Designing a minibinder against a TIGR00270 family protein

The target is a TIGR00270 family protein from Candidatus Thermoplasmatota, and the sequence shown may be one domain of it.

Target sequence: MKEKLYCEVCGRETSVLIPVIIDGALVYACPRCAKLGTPVKRKTEPPPPPRRPVPRRRGRSPDLLAVEWELVEDYGRRIREARNRLNMTLDELASRVGERRSALAKIERGELRPTDQVIARLERVLGIKLRFKIEEKS

Starting binder sequence: SAAFMREFVRINREFRLDMEAAKSFDAQQRVFKRHRRRLLRLYRRIEASGAKLPTLKLIIKDALRRLNAANIRSYLEQRRRENQ

Modelled complex:
Amino acid sequence: MKEKLYCEVCGRETSVLIPVIIDGALVYACPRCAKLGTPVKRKTEPPPPPRRPVPRRRGRSPDLLAVEWELVEDYGRRIREARNRLNMTLDELASRVGERRSALAKIERGELRPTDQVIARLERVLGIKLRFKIEEKS
Amino acid sequence: SAAFMREFVRINREFRLDMEAAKSFDAQQRVFKRHRRRLLRLYRRIEASGAKLPTLKLIIKDALRRLNAANIRSYLEQRRRENQ
């Protein structure tokens, strides 16, 4: 029975943990996340050639705006009311946003969170806002 | 700044354990929502503190994106097995 190790940065199972400094804090990270920081050297080892840290966090994500927003709590109600104002059926809206009818019904009941792509399409098709920025200060 | 990183690590560990304990779709959805809220609260606290933690802030933003994608995958898998 083998012991499972988990990266402290991404939380994924890994076979090895590398001690690194990120923003001045010591963490034990998988090889991919270790590239985000400076390794803590214990013994003499030739440094590997420099690599770009390439976390899979972005696939050409549009920018910081996509990460600095939060979905409104009542998104399901807002979607349903906007759809009804436009006299649109569930089937018609689902087709326009690229979802199955059953998934959209769950979204309207608040039982399923839509993807970012579906959220953007819903906002465009229905002419409503479902997202707000997280820049609010205390 | 080390305190914020340690809190981030703890939040991730608790999320993993909570997901392992969640036996139903509804329980998993509650765990996703709680984890998202905890990450957002941590991010706001870092910003309010004025601490310069650029890499941690990017890591939190990426974790929030992955959390949304993981929720969708879990929903689609359940649909394929039971409801459709």
């Amino acid at each position: 029975m083998k012991e499972k190790l988990y990266c402290e940065v991404c939380g994924r199972e890994t076979s090895v943990l590398i001690p690194v400094i990120i923003d001045g804090a010591l963490v034990y990270a998988c090889p991919r996340c270790a590239k985000l920081g400076t390794p803590v050297k214990r013994k003499t080892e030739p440094p590997p050639p420099p690599r770009r840290p390439v976390p899979r966090r972005r696939g050409r994500s549009p920018d910081l705006l996509a990460v600095e927003w939060e979905l409104v709590e009542d998104y399901g109600r807002r979607i349903r009311e906007a759809r009804n104002r436009l006299n649109m059926t569930l089937d018609e809206l689902a087709s326009r946003v690229g979802e199955r009818r059953s998934a959209l019904a769950k979204i309207e009941r608040g039982e399923l969170r839509p993807t970012d792509q579906v959220i953007a399409r819903l906002e465009r098709v229905l002419g409503i806002k479902l997202r707000f920025k997280i820049e609010e200060k205390s | 700044s080390a305190a914020f990183m340690r809190e981030f690590v703890r939040i991730n560990r608790e999320f993993r354990l909570d997901m392992e304990a969640a036996k139903s779709f509804d329980a998993q959805q509650r765990v996703f929502k709680r984890h998202r809220r905890r990450l957002l609260r941590l991010y706001r606290r870092i910003e309010a503190s004025g601490a310069k933690l650029p890499t941690l802030k990017l890591i939190i933003k990426d974790a929030l994106r992955r959390l949304n994608a993981a929720n969708i995958r879990s929903y689609l898998e359940q649909r394929r097995r039971e409801n459709q």

All structures and binding effects here are computed predictions, and experiments might show something different.

Round 1. The swaps are E14D in the binder's first helix and Y43F in its second. Neither original residue holds a steady contact with the target. The variant is likely on par with the incumbent, which for now is the starting design. The pose shifts, but D14 and F43 make no lasting contact either. Shortening an acid and removing a hydroxyl are conservative changes, and here they presumably have little to disturb. Neither is kept.

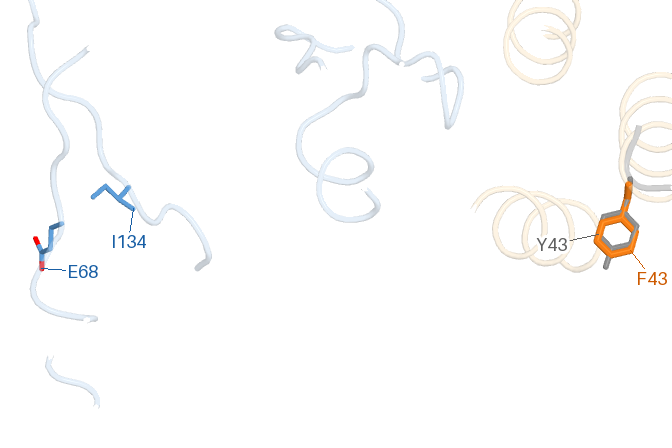
Y43F near target E68 and I134, with the old side chain gray, the new one orange and target residues blue, as in every close-up. Throughout, dashed lines are the polar contacts of just the one model drawn; the text follows the consensus of the predictions, so the two can differ.

Round 2. R65F and N68G both fall in binder helix 3. R65 has no stable partner, and N68 only grazes target D116. The prediction is that the pair leaves the interface about as strong as before. The binder settles a little differently, with neither F65 nor G68 engaging the target. An aromatic ring needs a surface to lie against, and this one apparently finds none. The incumbent stays.

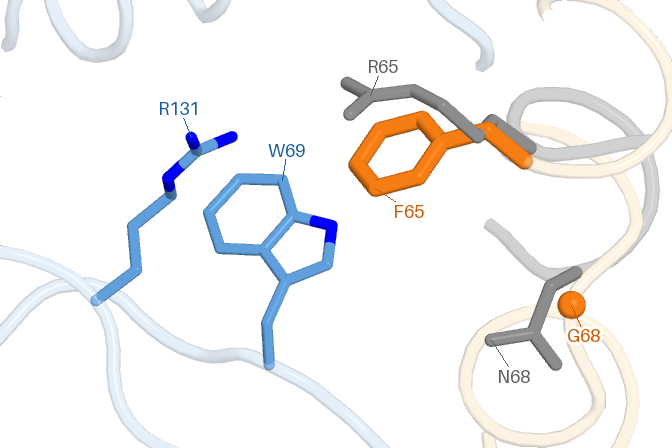
R65F and N68G with target W69 and R131, the old binder superimposed on the new pose.

Round 3. R36M in helix 2 and R79A in helix 3 remove two binder arginines, neither in regular contact with the target. The variant shows essentially unchanged predicted binding. In a shifted pose, M36 brushes target E70 and A79 finds no partner. The two positive charges seem to contribute little in this arrangement, and the swaps are set aside.

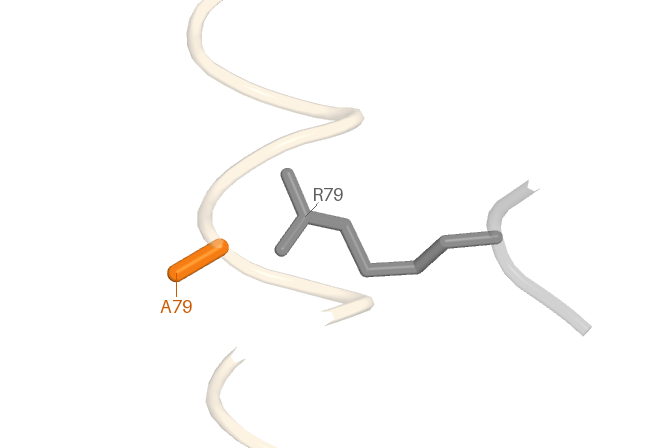
R79A, with the old binder superimposed on the new pose and no target residue near enough to draw.

Round 4. E47R reverses a charge in binder helix 2, where the glutamate has no steady partner. L53M alters the following loop, where the leucine rests against target D23. For this pair, the computed verdict is neutral. The binder adopts a different pose, yet M53 still lies against D23, while R47 stays unengaged. Methionine plausibly supplies much the same nonpolar surface as leucine. The incumbent is retained.

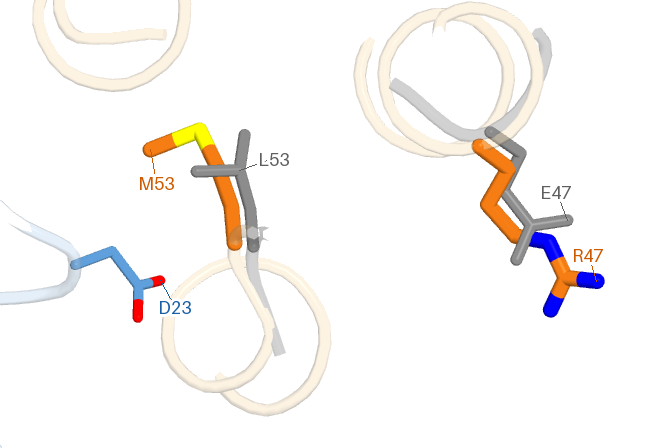
L53M and E47R with target D23, the old binder overlaid on the new pose.

Round 5. Y43F now comes alone, at a helix 2 position where the binder's tyrosine makes no consistent contact. It is predicted to bind about as well as the incumbent and is not adopted. F43 also lacks a partner, although the pose is different. When so small an edit accompanies a new pose with no change in standing, we may suspect that the binder's placement is loosely defined.

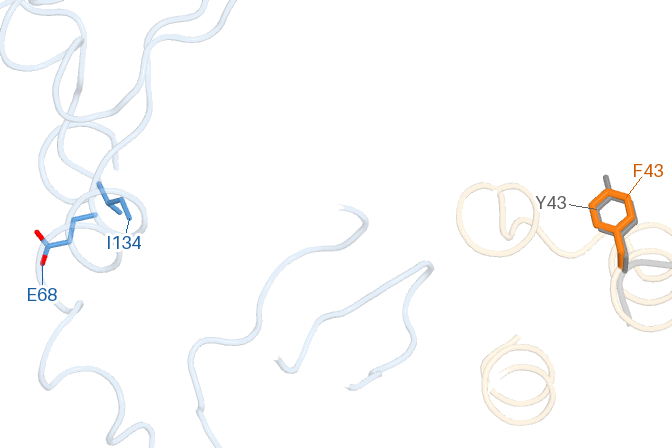
Y43F with target E68 and I134.

Round 6. L40K puts a charge into binder helix 2, replacing a leucine that has no steady hold on the target. Modelling suggests that the interface is neither strengthened nor weakened. The pose again differs, and K40 forms no stable contact. Burying a lysine is usually costly, so the tolerance probably means that this one stays out of the interface. The leucine remains.

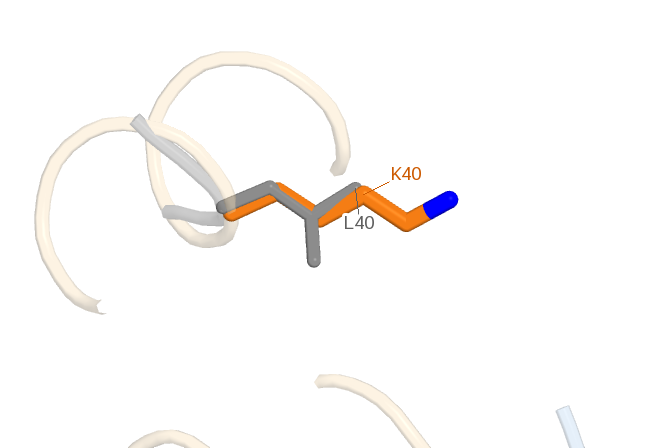
L40K, with the old binder overlaid on the new pose and no target residue within drawing range.

Round 7. K61Y replaces a lysine in binder helix 3 that leans on L64, in a target loop. Predicted binding comes out about the same. With a shift in pose, Y61 keeps the contact with target L64 and adds target S61. A ring can stand in for the nonpolar stem of lysine, which may explain the tolerance, but the extra contact brings no evident advantage. The swap is dropped.

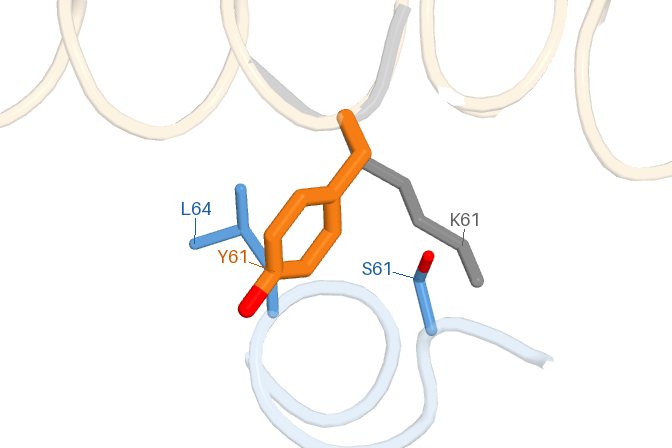
K61Y with target S61 and L64, the old binder superimposed on the new pose.

Round 8. R65Y and N68F place two aromatic rings on binder helix 3. The original R65 has no regular partner, and N68 just reaches target D116. The predicted verdict is neutral. Y65 skims target L64, and F68 makes no steady contact. As the pose shifts, binder L40 comes to rest on target E68 and binder R44 forms a salt bridge with it. These additions do not amount to a net gain, so the starting design continues.

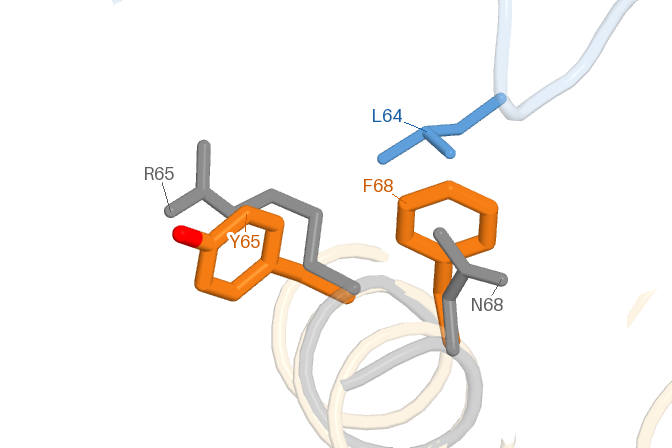
R65Y and N68F with target L64, the old binder overlaid on the new pose.

Round 9. P54E changes the start of binder helix 3, where the proline makes only glancing contact with target D23. The variant is likely a far better binder and becomes the incumbent. E54 itself still only grazes D23, but the pose shifts and helix 2 engages. Binder D26 forms a salt bridge with target K106, binder K33 hydrogen bonds to the backbone of target G110, and binder R36 lies against target E70. The local contacts do not explain the gain. One possibility is that removing proline's rigid ring, or placing an acid at the positive end of the helix dipole, lets the helices sit differently. Later swaps are made with E54 in place.

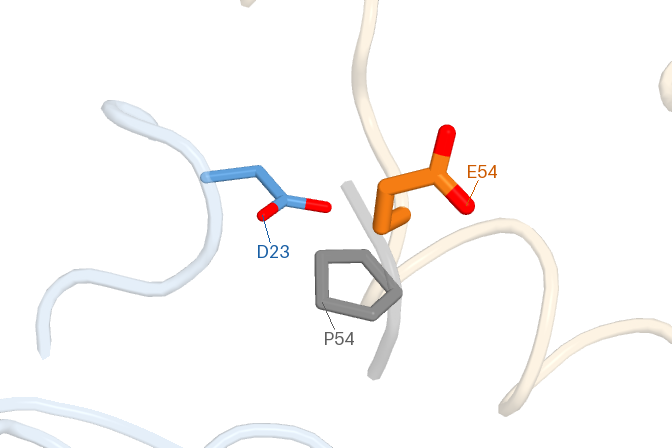
P54E beside target D23.

Round 10. R65F returns on its own. In the new incumbent, this helix 3 arginine lies along target L65 and hydrogen bonds to its backbone. The swap is predicted to weaken the interface greatly and is discarded. F65 holds no steady contact, the pose shifts, and the binder loses its links from D26 to target K106, K33 to target G110, and R36 to target R113. Phenylalanine has no side-chain hydrogen bond donor, which probably matters now that the arginine has a partner. The aromatics of rounds 2 and 8 replaced an unengaged arginine, so their tolerance need not carry over.

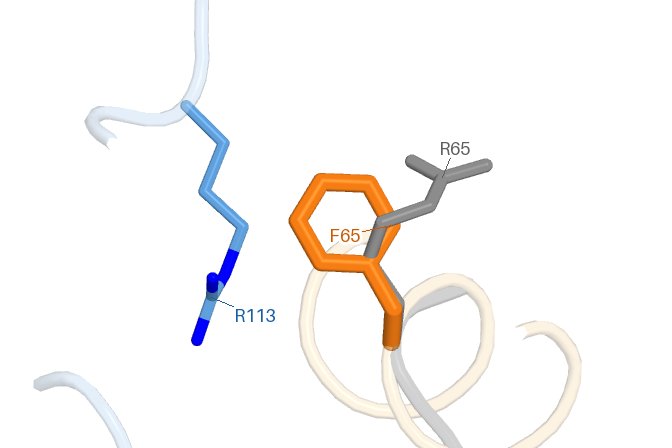
R65F with target R113, the old binder superimposed on the new pose.

Round 11. L40H alters a leucine in binder helix 2 that now sits against E70, on a target strand. The variant shows reduced predicted binding. H40 keeps that contact, adds a hydrogen bond to E70 and reaches target I134. Meanwhile, on helix 3, binder K61 leaves target A66, and binder D62 and R65 both lose their hydrogen bonds to the backbone of target L65. The local gain seems to be outweighed by the loosened grip on that loop. L40 stays.

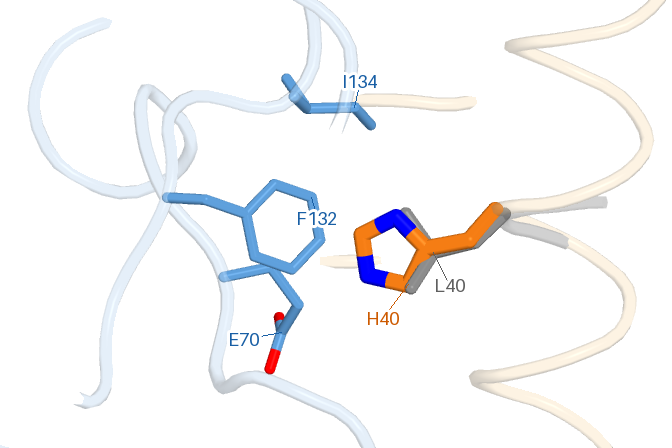
L40H among target E70, F132 and I134.

Round 12. R36N shortens a residue in binder helix 2. The arginine forms a salt bridge with target E70 and lies against both E70 and target R113, despite sharing the latter's charge. The computed verdict is strongly unfavorable. N36 hardly reaches E70, the pose shifts, and the contacts from binder D26, K33 and L40 to target K106, G110 and E70, respectively, disappear. Asparagine likely lacks both the length and the charge to anchor this helix. Methionine was tolerated in round 3, but there was then no salt bridge to lose. The arginine is retained.

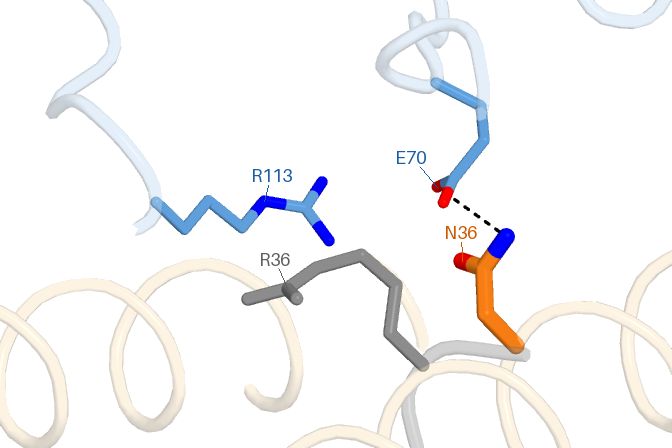
R36N with target E70 and R113.

Round 13. L58I exchanges isomers in binder helix 3, where the leucine nestles against target L64. The variant is likely a much poorer binder than the incumbent. I58 has no steady contact and the pose moves. Binder K61 loses target A66, while binder D62 loses both target L64 and its hydrogen bond to the backbone of target L65. Isoleucine branches closer to the main chain, so it may fail to reach the loop as leucine does. Equal size does not guarantee equal fit, and the swap is rejected.

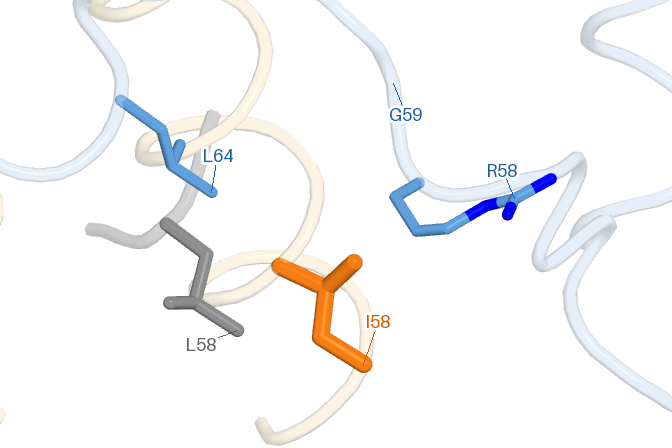
L58I with target R58, G59 and L64.

Round 14. L53M, in the binder loop, is paired with L76I in helix 3. L53 rests on target D23, and L76 has no steady target contact. Modelling points to a much weaker interface. M53 still meets D23 and I76 remains unengaged, yet the pose shifts and binder D26, K33 and R36 lose target K106, G110 and R113, respectively. Contacts at the edited sites do not account for this. L76I might disturb the binder's own packing, but it is not tested alone, and the tolerance of L53M in round 4 predates P54E. Neither is kept.

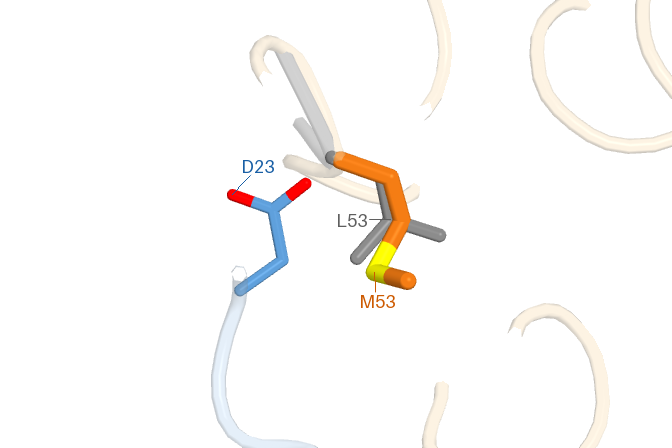
L53M with target D23, the old binder overlaid on the new pose.

Round 15. N68D turns an amide into an acid in binder helix 3, where the asparagine hydrogen bonds to target E70. The variant shows sharply reduced predicted binding. D68 lies against target R113 and forms a salt bridge with it, but the bond to E70 is gone. So are the links from binder K33, K61 and D62 to target G110, A66 and L65, respectively. Aspartate lacks the amide's donor group and brings a negative charge near E70, which probably costs more than the salt bridge returns. N68 stays.

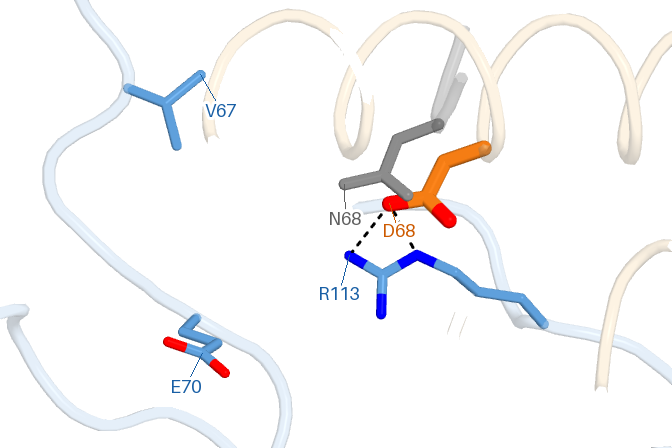
N68D with target V67, E70 and R113.

Round 16. L53A trims the binder loop, and T55I changes a residue early in helix 3. L53 lies against target D23. T55 touches target I22 and hydrogen bonds to D23 through both backbone and side chain. The predicted verdict is unfavorable. A53 scarcely reaches D23, while I55 contacts I22 and D23 but keeps only the backbone bond. A new hydrogen bond from binder S1 to the backbone of D23 evidently does not compensate. Lost bulk at 53, the lost hydroxyl at 55, or both could be responsible. The incumbent stands.

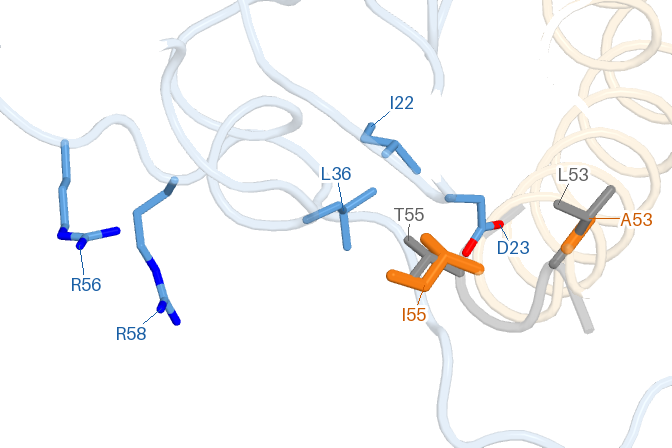
T55I and L53A with target I22, D23, L36, R56 and R58.

Round 17. E47L in binder helix 2 comes with I72T in helix 3. Neither original residue has a steady partner on the target. The variant is likely a better binder, and it becomes the incumbent with both swaps. L47 lightly touches target I134, and T72 just meets target T115. Binder N68 gains a hydrogen bond to target R113, while binder R36 and N71 no longer lie against that arginine. Leucine may suit the nonpolar I134, and threonine the polar surroundings of T115. Both contacts are faint, however, and neither swap can be credited separately.

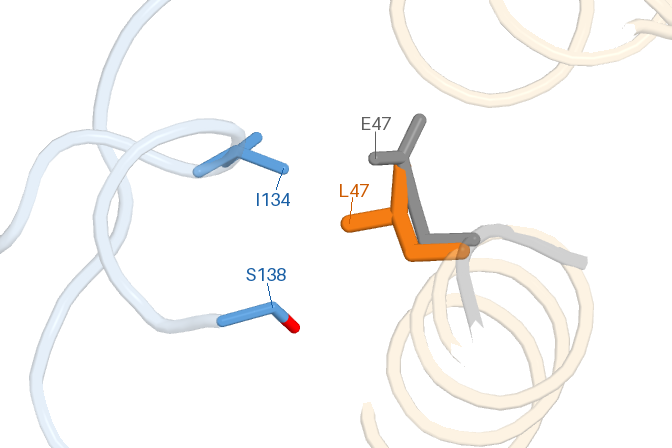
E47L with target I134 and S138.

Round 18. N68W and R79D both alter binder helix 3. N68 hydrogen bonds to target E70 and R113 and rests on the latter. R79 forms a salt bridge with target E99 and lies along target R100. The pair is predicted to weaken the interface severely. W68 spreads over target E70, L71, R113, D116 and I119 but makes neither hydrogen bond, and D79 pairs with R100. Binder N71 regains target R113, and binder E82 bridges to target K106. Against this, binder D26, K33 and K61 lose target K106, G110 and A66, respectively. The bulky ring may crowd the interface, though the charge reversal could also be to blame. Both swaps are discarded.

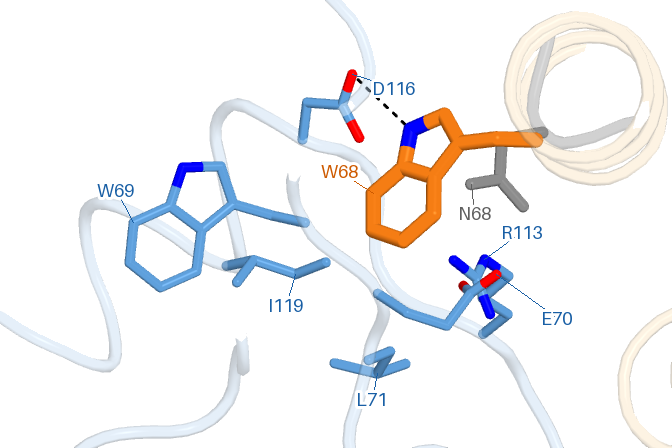
N68W surrounded by target W69, E70, L71, R113, D116 and I119.

Round 19. L53Y puts an aromatic residue in the binder loop, where leucine rests on target D23. Predicted binding is about unchanged. Y53 maintains that contact, and binder A2 gains one with target A25. The position seems to have room for a larger side chain without profiting from it, so the incumbent stays.

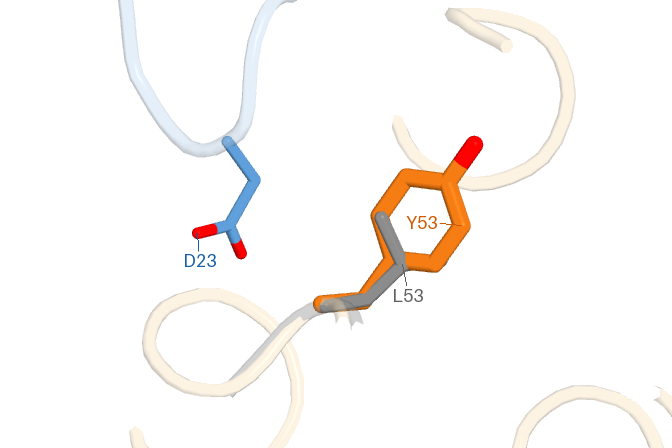
L53Y beside target D23.

The best design overall is the one from round 17, carrying P54E, E47L and I72T. It is predicted to bind far better than the starting design, and its interface is modelled with confidence.

Final binder sequence: SAAFMREFVRINREFRLDMEAAKSFDAQQRVFKRHRRRLLRLYRRILASGAKLETLKLIIKDALRRLNAANTRSYLEQRRRENQ

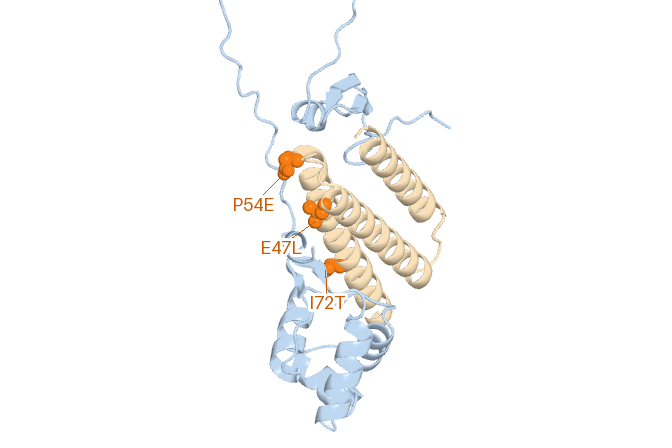
The final complex, with the target pale blue, the binder pale orange and the side chains that differ from the start shown as orange spheres.

The predictions favor a binder that engages this target with all three helices. One patch is largely nonpolar: binder M5, F8 and I59 cover target V9, I22, A25, V27 and L36. Beside it, binder T55 and L56 make backbone hydrogen bonds to target D23, and a sizeable side chain at 53 rests on that residue. Glutamate is strongly preferred to proline at 54, apparently for indirect reasons.

On helix 2, the predictions favor a long, positive side chain at 36 to pair with target E70. Binder D26 and R37 form salt bridges with target K106 and E73, and binder K33 bonds to the backbone of target G110. Leucine is preferred to histidine at 40, against target E70 and F132, with binder Y43 resting on target I134.

On helix 3, binder K61, D62 and R65 hold the target loop and strand from L64 to V67, with leucine preferred to isoleucine at nearby binder position 58. Position 68 appears to want a small, neutral amide that can bond to both target E70 and R113. Farther along, binder Y75, R79, E82 and N83 meet target E99 and R100, though none is tested singly. L47 and T72 are favored as a pair.

Once this pose is established, the predictions argue against phenylalanine at 65, asparagine at 36 and an acid at 68, and against the pairs L53A with T55I, L53M with L76I, and N68W with R79D. More broadly, they disfavor swaps that win a local contact while loosening the hold on target K106, G110 or the loop around L65.